Side-chain substitutions in a minibinder against inosose dehydratase

This site on inosose dehydratase from Alphaproteobacteria poses a problem of mixed chemistry: its largely helical surface sets leucines among acidic and basic side chains. A binder must cover the nonpolar parts while leaving nearby charges either paired or solvated. All structures and binding changes described here are computed, not measured.

Target sequence: MDRLSFGVDLITFFHPAFWGVGDHDEIVELARTDGLAFWTRLLDAVQAAGVTGIELTFAPLSWEDAVAAFGSQQAFAAALTARGLCICSGFFAEMEPAGDVTDPATEARLTTRALAYADFLAACGASIMVVGLPLRASPSARPAQFFDLTAAEKIAGLMNRLGAAVATRGVRLALHTEAHSLFAAPRDVDLVMLLTDPAYVHLCPDTAHIVLAGGDPVQLVDRHHDRMIIAHWKDAKGPMPPQAVIDGGIHEAHRPWFCPLGTGRVDWPAWARLLRQRDFRGWAILELDAAPDPVADITQGLTLVRQSLAHTLA

Starting 65-residue minibinder: MITPERLRRMARGEEDPGSIFSVLRELLKDPAKHAIIKEYFNPQDGTPYEQKLADLFEALAELIA

The two are predicted to dock like this:
């Protein structure tokens, strides 16, 4: 337990039931209408769940939304400190909607955005930016589109340049494993990690997304353990069927496959043994990709750790 | 010390898995090994990926021997 600090990705709270509303658009409207009340309720719930850190994510849970809600970065930081919280990382989600990330104008725009986020993170005492890569082309695409070696070299080059850029701000870039993205299947993870520079590009494995993609989180992370600087602790019921259609609904299609920690297919005892064997120290980010009762689910995850894993992790 | 014997142990799962990608990154510096490494990551066929990774280490061992 002293090797690990436990945080939560704020996406865990992006569920209509937690907010007492009917859909995701109504959550966004609550945040727009009274950002301070929205963020105050959110941070009180995080504190009650018993974690010590947050990972910021996309709107309305972004760093910019937090700054707007509290009036300044300093006011947001004070609200965290008052609750015994800090920022463990920020999730940079802008690559997926950016269009062709290999286009130089798109890269320049993404780099500007990533540097602004890195400046915010550094000002808050955080040093990790977690990056999601774009979705793969659907297997149903005609003509077929491949994430071949040429495409992988372009993506790896982009990640090296982006990682080097944010490193000038004291922030380390970590690639997030995401089902149906360019960084999902064990082959994709191995290839991109091979082609990227360890000085600039690190790893944020998500245990559930690896399972969804048909991988074994323990096996995959064991061969990249020296690149891992943070991890998402998330559980899943099993691999999704092969050849799933990858479209704008894919994230909603994932949600029924996620489940509370300890109730899915992730081998948590083997995961804990891996982390101890490799002497991993850092943040464990608890996450359920939108939970109707997120405080209960986070508390259940911490209970699993305390009761079943803590002796292995010591 | 990347030797044919070490690569064959990697293929059989008898080496520390954590050394796999440091070894591959070192081998990738040599253009003569690029084609073999690239082949095993691309294209995709019906062979399970973990078997392809083992096959890659056997092929590299033969090249170096």
């Amino acid at each position: 337990m002293d090797r690990l600090s436990f945080g939560v990705d704020l996406i865990t709270f992006f569920h209509p039931a937690f907010w007492g509303v009917g859909d995701h658009d109504e959550i966004v409207e609550l945040a727009r209408t009274d950002g301070l009340a929205f963020w105050t309720r959110l941070l009180d719930a995080v504190q009650a769940a018993g974690v010590t850190g947050i990972e910021l994510t996309f709107a309305p849970l972004s760093w910019e939304d937090a700054v707007a809600a509290f009036g300044s970065q300093q006011a947001f930081a004070a609200a965290l400190t008052a609750r015994g919280l800090c920022i463990c990382s920020g999730f940079f989600a802008e690559m997926e909607p950016a269009g062709d990330v290999t286009d130089p104008a798109t890269e320049a725009r993404l780099t500007t955005r990533a540097l602004a986020y890195a400046d915010f993170l550094a000002a808050c005492g955080a040093s990790i930016m977690v990056v999601g890569l774009p979705l793969r082309a659907s297997p149903s695409a005609r003509p077929a589109q491949f994430f071949d070696l040429t495409a992988a070299e372009k993506i790896a080059g982009l990640m090296n340049r982006l990682g080097a850029a944010v490193a000038t701000r004291g922030v380390r870039l970590a690639l997030h494993t995401e089902a149906h993205s360019l960084f999902a299947a064990p082959r994709d993870v191995d290839l991109v990690m091979l082609l990227t520079d360890p000085a600039y590009v690190h790893l944020c494995p998500d245990t559930a997304h690896i399972v969804l993609a048909g991988g074994d989180p323990v096996q995959l992370v064991d061969r990249h353990h020296d690149r891992m600087i943070i991890a998402h602790w998330k559980d899943a019921k099993g691999p999704m069927p092969p050849q799933a259609v990858i479209d704008g609904g894919i994230h909603e299609a994932h949600r029924p496959w996620f489940c509370p920690l300890g109730t899915g297919r992730v081998d948590w005892p083997a995961w804990a043994r891996l982390l101890r064997q490799r002497d991993f120290r850092g943040w464990a980010i608890l996450e359920l990709d939108a939970a109707p009762d997120p405080v209960a689910d986070i508390t259940q995850g911490l209970t699993l750790v305390r009761q079943s894993l803590a002796h292995t992790l010591a | 010390m990347i030797t044919p014997e070490r690569l064959r142990r990697m293929a059989r799962g008898e080496e520390d898995p954590g050394s796999i990608f440091s070894v591959l990154r070192e081998l990738l510096k040599d253009p003569a090994k690029h084609a073999i490494i690239k082949e095993y990551f691309n294209p995709q066929d019906g062979t399970p990926y973990e078997q392809k990774l083992a096959d890659l280490f056997e092929a590299l061992a033969e090249l170096i021997a």

Each variant is made from, and compared with, the reference, meaning the best design up to that point.

(1) Relative to the reference, S19Q is predicted to bind about the same. Neither serine nor the longer glutamine at this helix 2 position keeps a contact with the target, consistent with the neutral result. The starting design remains the reference.

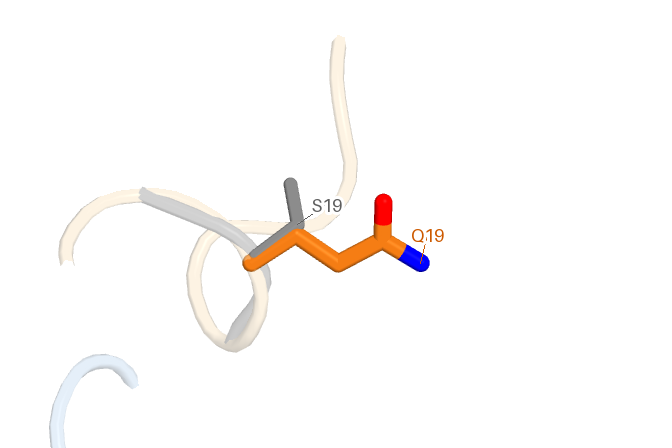
S19Q, with the old side chain gray and the new one orange; target residues, blue in other close-ups, are too distant to be drawn. Throughout, dashed lines are the polar contacts of just the one model drawn; the text goes by what most predictions agree on, which may be fewer bonds.

(2) The combination of F21I, I37V and F41S seems to hurt predicted binding greatly. In the reference, binder Phe21 in helix 2 rests against target Asp190, Leu194, Arg223 and His224. In helix 3, binder Phe41 covers target Asp190, Leu191 and Leu194 and forms a backbone hydrogen bond to Arg187, while binder Ile37 grazes Leu194. The variant cannot be placed reliably on the target. Loss of the broad aromatic rings is a plausible cause, although the substitutions are not separated.

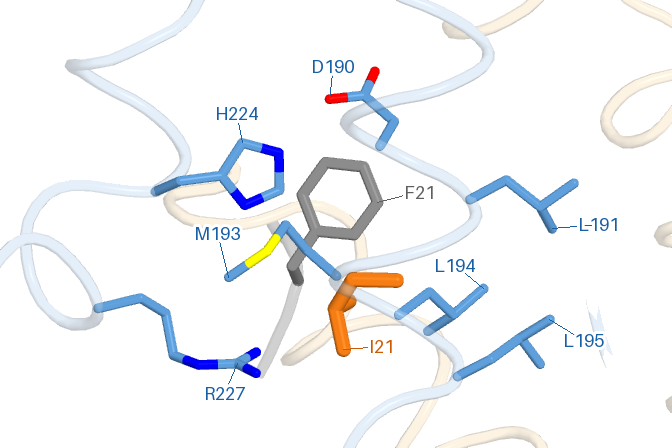
F21I, laid onto the earlier design's pose, near target Asp190, Leu194 and His224.

(3) Against the target, the variant with F21S, L28V and Q44P performs far worse than the reference in the prediction, and its position is uncertain. Serine removes the ring of binder Phe21, and valine shortens binder Leu28, which meets target Leu194 from helix 2. The loop residue Gln44 has no stable target contact, though proline could constrain the binder's backbone. Reduced nonpolar coverage probably contributes.

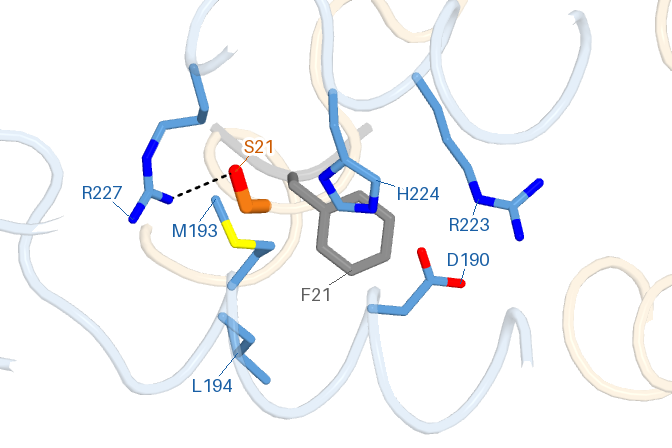
F21S with target Asp190, Leu194, Arg223 and His224.

(4) L28I may render the binder more potent than the reference, as modelled. Both isomers lie against target Leu194, so the contacts alone do not explain the gain. Isoleucine branches closer to the backbone and may fit that leucine more closely. L28I is carried forward.

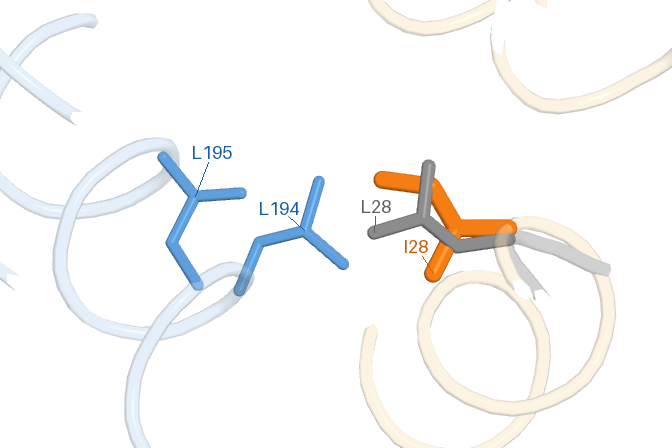
L28I beside target Leu194 and Leu195.

(5) For F21G, H34N and Y49E together, the computed call is far worse, with no dependable binding arrangement. Glycine removes the side chain at binder position 21, while His34 in helix 3 only skims target Glu153 in the reference. Binder Tyr49, in helix 4, lies over target Pro186, Arg187 and Asp190 and hydrogen-bonds to Asp190. Glutamate would bring a negative charge toward that aspartate, but its share of the loss is unknown.

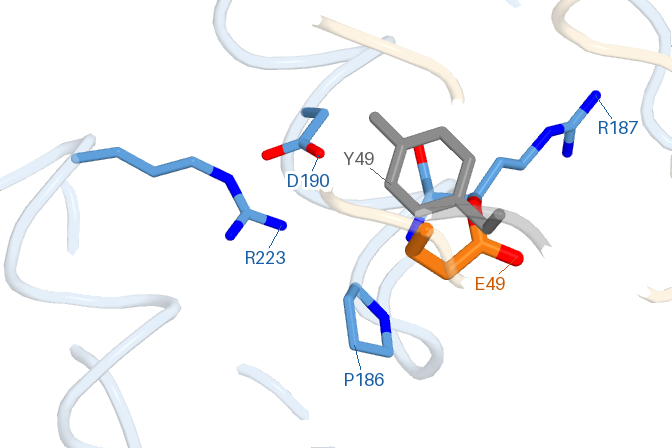
Y49E with target Pro186, Arg187, Asp190 and Arg223.

(6) Relative to the reference, E50W is expected to bind worse. Binder Glu50 in helix 4 forms a salt bridge with target Arg223, whereas tryptophan finds no lasting partner. The bridge from binder Lys38 to target Glu153 also disappears. Charge pairing appears more useful than bulk at position 50, and glutamate is retained.

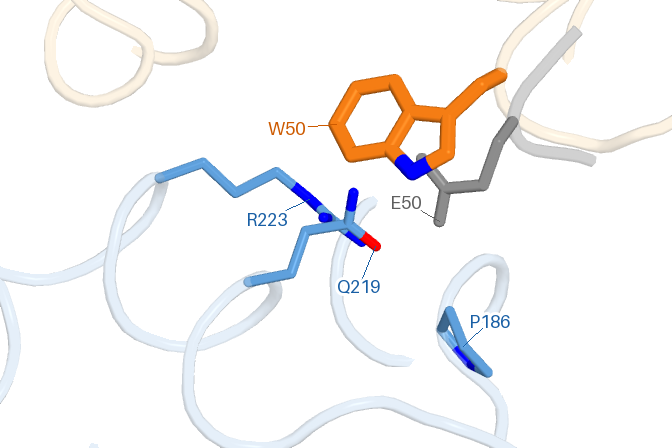
E50W with target Pro186, Gln219 and Arg223.

(7) Pairing K38R with F57L seems to help predicted binding. Arginine in binder helix 3 keeps the lysine's packing against target Leu149 and its salt bridge to Glu153. Position 57 in helix 4 has no persistent target contact with either side chain. Elsewhere, binder Pro43 gains contact with target Phe146. A small adjustment within the binder could be responsible, but neither substitution can be credited alone. Both enter the reference.

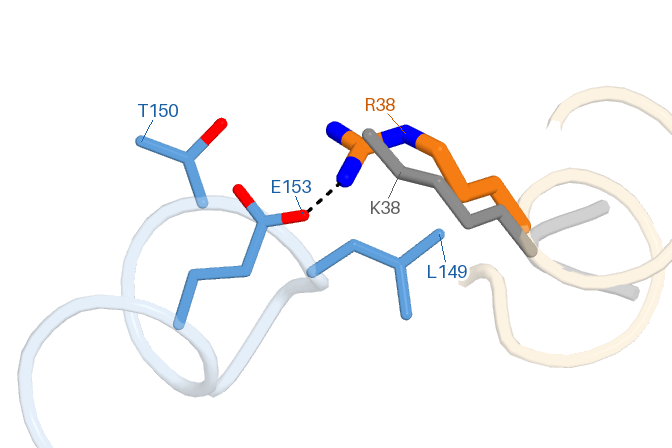
K38R with target Leu149, Thr150 and Glu153.

(8) Against the target, the E62D variant is computed to perform about on par with the reference. Neither acid at this helix 4 position engages the target steadily. Binder Pro43 loses its packing against target Phe146 and Asp148, which suggests that those contacts contribute little. Glu62 is kept.

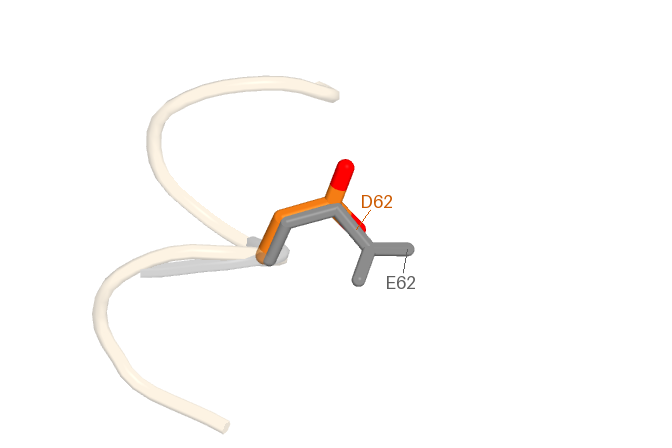
E62D, with no target residue near enough to be drawn.

(9) D16W with N42V may leave the binder far less potent, according to the prediction. Binder Asp16, in a loop, forms a salt bridge with target Arg278; tryptophan instead leans on His225 and Arg278. Binder Asn42 in helix 3 lightly contacts target Leu149 and Arg187, and valine maintains neither contact. The added packing apparently fails to offset what is lost, though either substitution could be responsible.

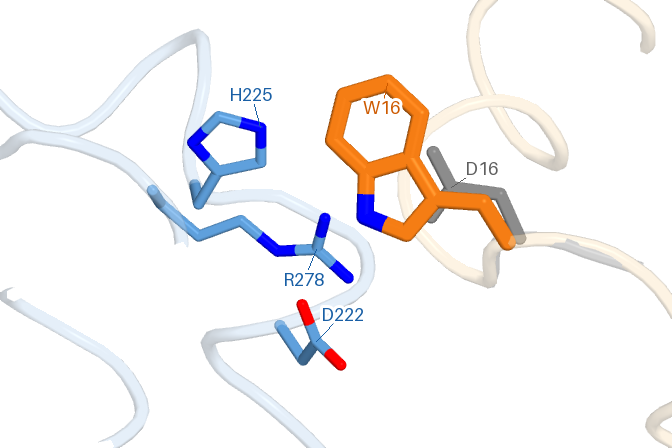
D16W with target Asp222, His225 and Arg278.

(10) For Y49R, the predicted verdict is far worse. Arginine still lies against target Pro186 and Arg187, but a salt bridge replaces the tyrosine's packing and hydrogen bond with Asp190. Binder Pro43 also loses contact with target Phe146. A flexible cation may be a poor replacement for a neutral ring so close to target Arg187, even when it finds an acidic partner.

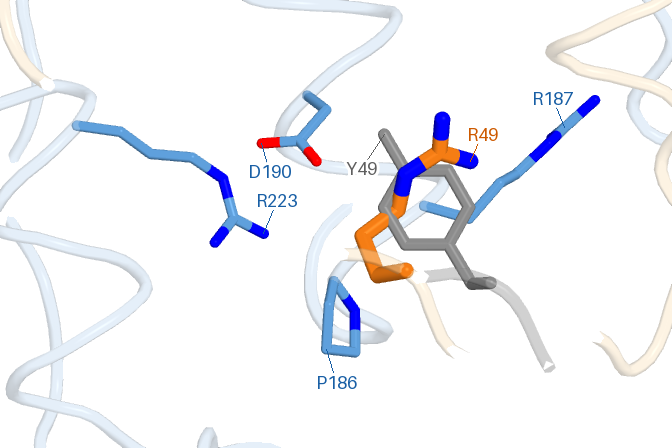
Y49R with target Pro186, Arg187, Asp190 and Arg223.

(11) Relative to the reference, L24E is predicted to bind far worse. Binder Leu24 in helix 2 only brushes target Leu194, yet the glutamate variant has no reliable placement. The cost may come from burying a charge beside that leucine or from disturbing the binder's own core. A marginal contact therefore need not mark a tolerant position.

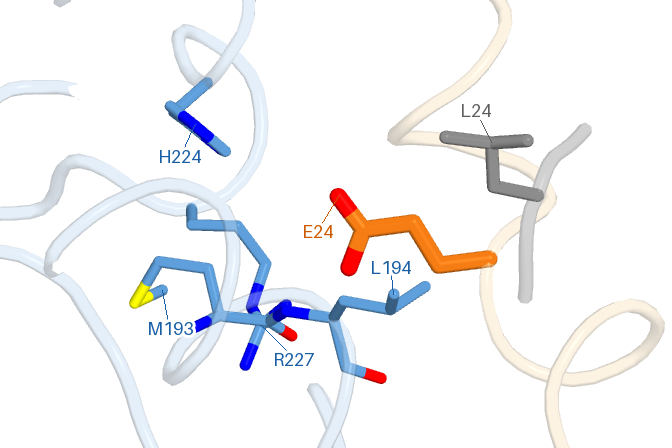
L24E with target Met193, Leu194, His224 and Arg227.

(12) The D16Y substitution seems to hurt modelled binding severely. The salt bridge from the binder loop to target Arg278 gives way to a glancing contact with the same residue. Here position 16 changes alone, which supports the inference from variant 9 that an aromatic side chain cannot stand in for the carboxylate.

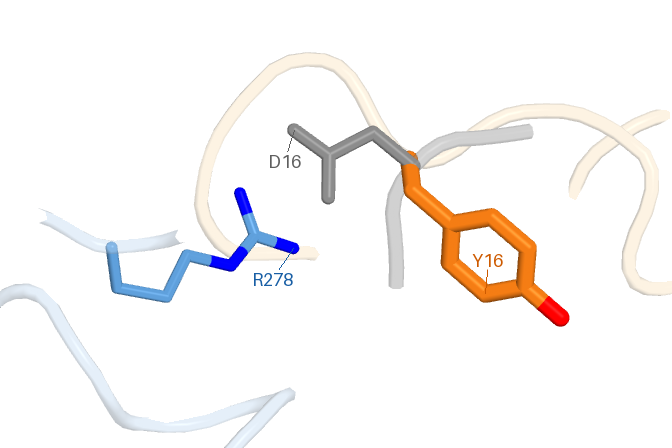
D16Y beside target Arg278.

(13) Against the target, the variant with F21Y, R25P and F41I is predicted to perform far worse than the reference, and its docking is unresolved. Binder Arg25 ordinarily hydrogen-bonds to the backbone of target Met193 and lies along Leu194 and Pro198, despite the like charge of nearby Arg227. Proline cannot donate that bond and may distort helix 2. Tyrosine adds a hydroxyl at the closely packed position 21, and isoleucine removes the ring at position 41. Any of these could contribute.

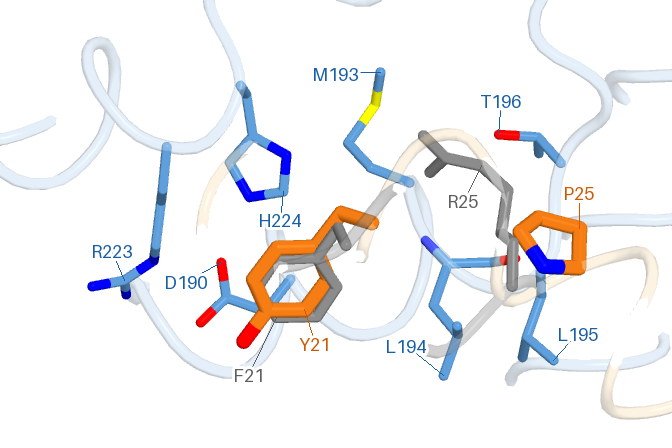
F21Y and R25P with target Asp190, Met193, Leu194, Arg223 and His224.

(14) For G18S, F21K and N42D together, the expected result is a far less potent binder, again without a trustworthy placement. In the reference, binder Gly18 in helix 2 just reaches target Asp222, Arg223, His225 and Arg278, where serine might crowd. Lysine at position 21 would put a positive charge by target Leu194 and Arg223, and aspartate at position 42 a negative one near target Asp148. Their effects cannot be disentangled.

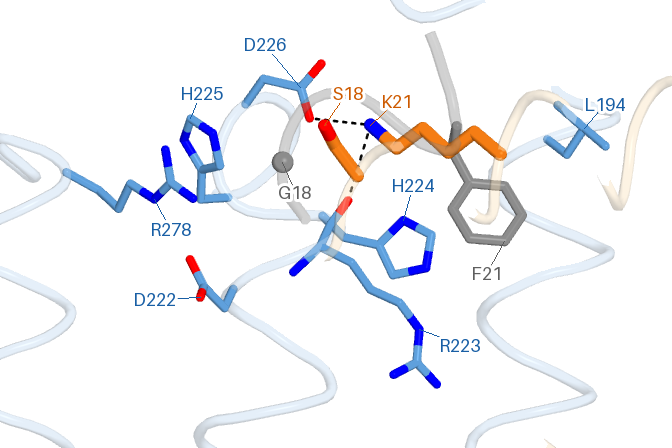
F21K and G18S with target Leu194, Asp222, Arg223, His224, His225 and Arg278.

(15) For K33A, R38K and P43R together, the computed call is far better. Binder position 33 in helix 3 has no regular target contact before or after. The restored Lys38 stays against target Leu149 but lacks the bridge to Glu153. In the binder loop, Pro43 contacts target Phe146 and Asp148, whereas Arg43 merely grazes Phe146. The gains lie nearby: binder Asn42 now meets target Asp148 and hydrogen-bonds to the Leu149 backbone, and binder Phe41 shifts its packing from target Asp190 to Arg187. The end of helix 3 may seat better, but the substituted residues' own contacts do not explain the result. All three substitutions are kept.

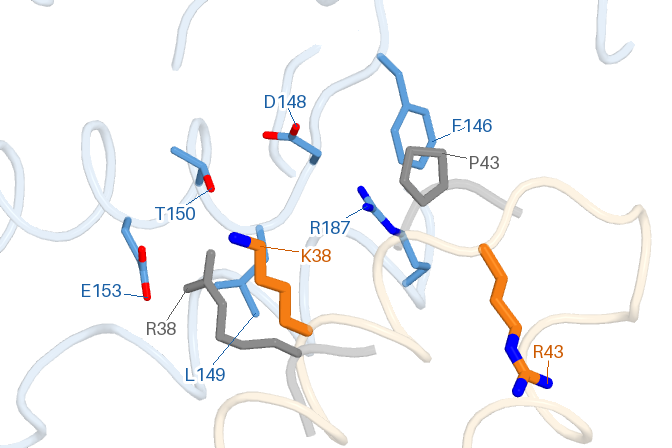
R38K and P43R with target Phe146, Asp148, Leu149, Glu153 and Arg187.

Variant 15 is the best design overall, with a confidently modelled interface and far better predicted binding than the start. Its net substitutions are L28I, K33A, P43R and F57L.

Final sequence: MITPERLRRMARGEEDPGSIFSVLRELIKDPAAHAIIKEYFNRQDGTPYEQKLADLLEALAELIA

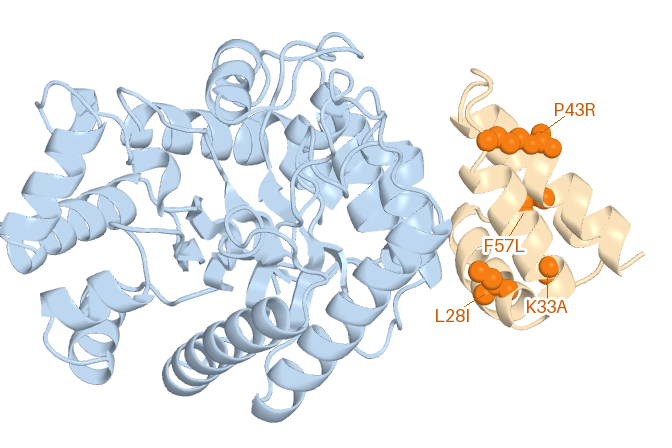
The final complex, with the target pale blue, the binder pale orange and side chains that differ from the start as orange spheres.

For this target, the predictions favor a nonpolar center with polar partners around it. Binder Phe21, Ile28 and Phe41 cover the region around target Leu191 and Leu194, with isoleucine preferred to leucine at position 28; the case for the phenylalanines rests on their contacts and on combined substitutions. Binder Tyr49 offers a neutral ring and a hydrogen bond to target Asp190, and acids at binder positions 16 and 50 pair with target Arg278 and Arg223, respectively. Binder Arg25, His34 and Asn42 supply further hydrogen bonds, though none is tested alone. The predictions disfavor shrinking the central nonpolar side chains, introducing glutamate at position 24 or arginine at position 49, and exchanging the paired acids for aromatic bulk.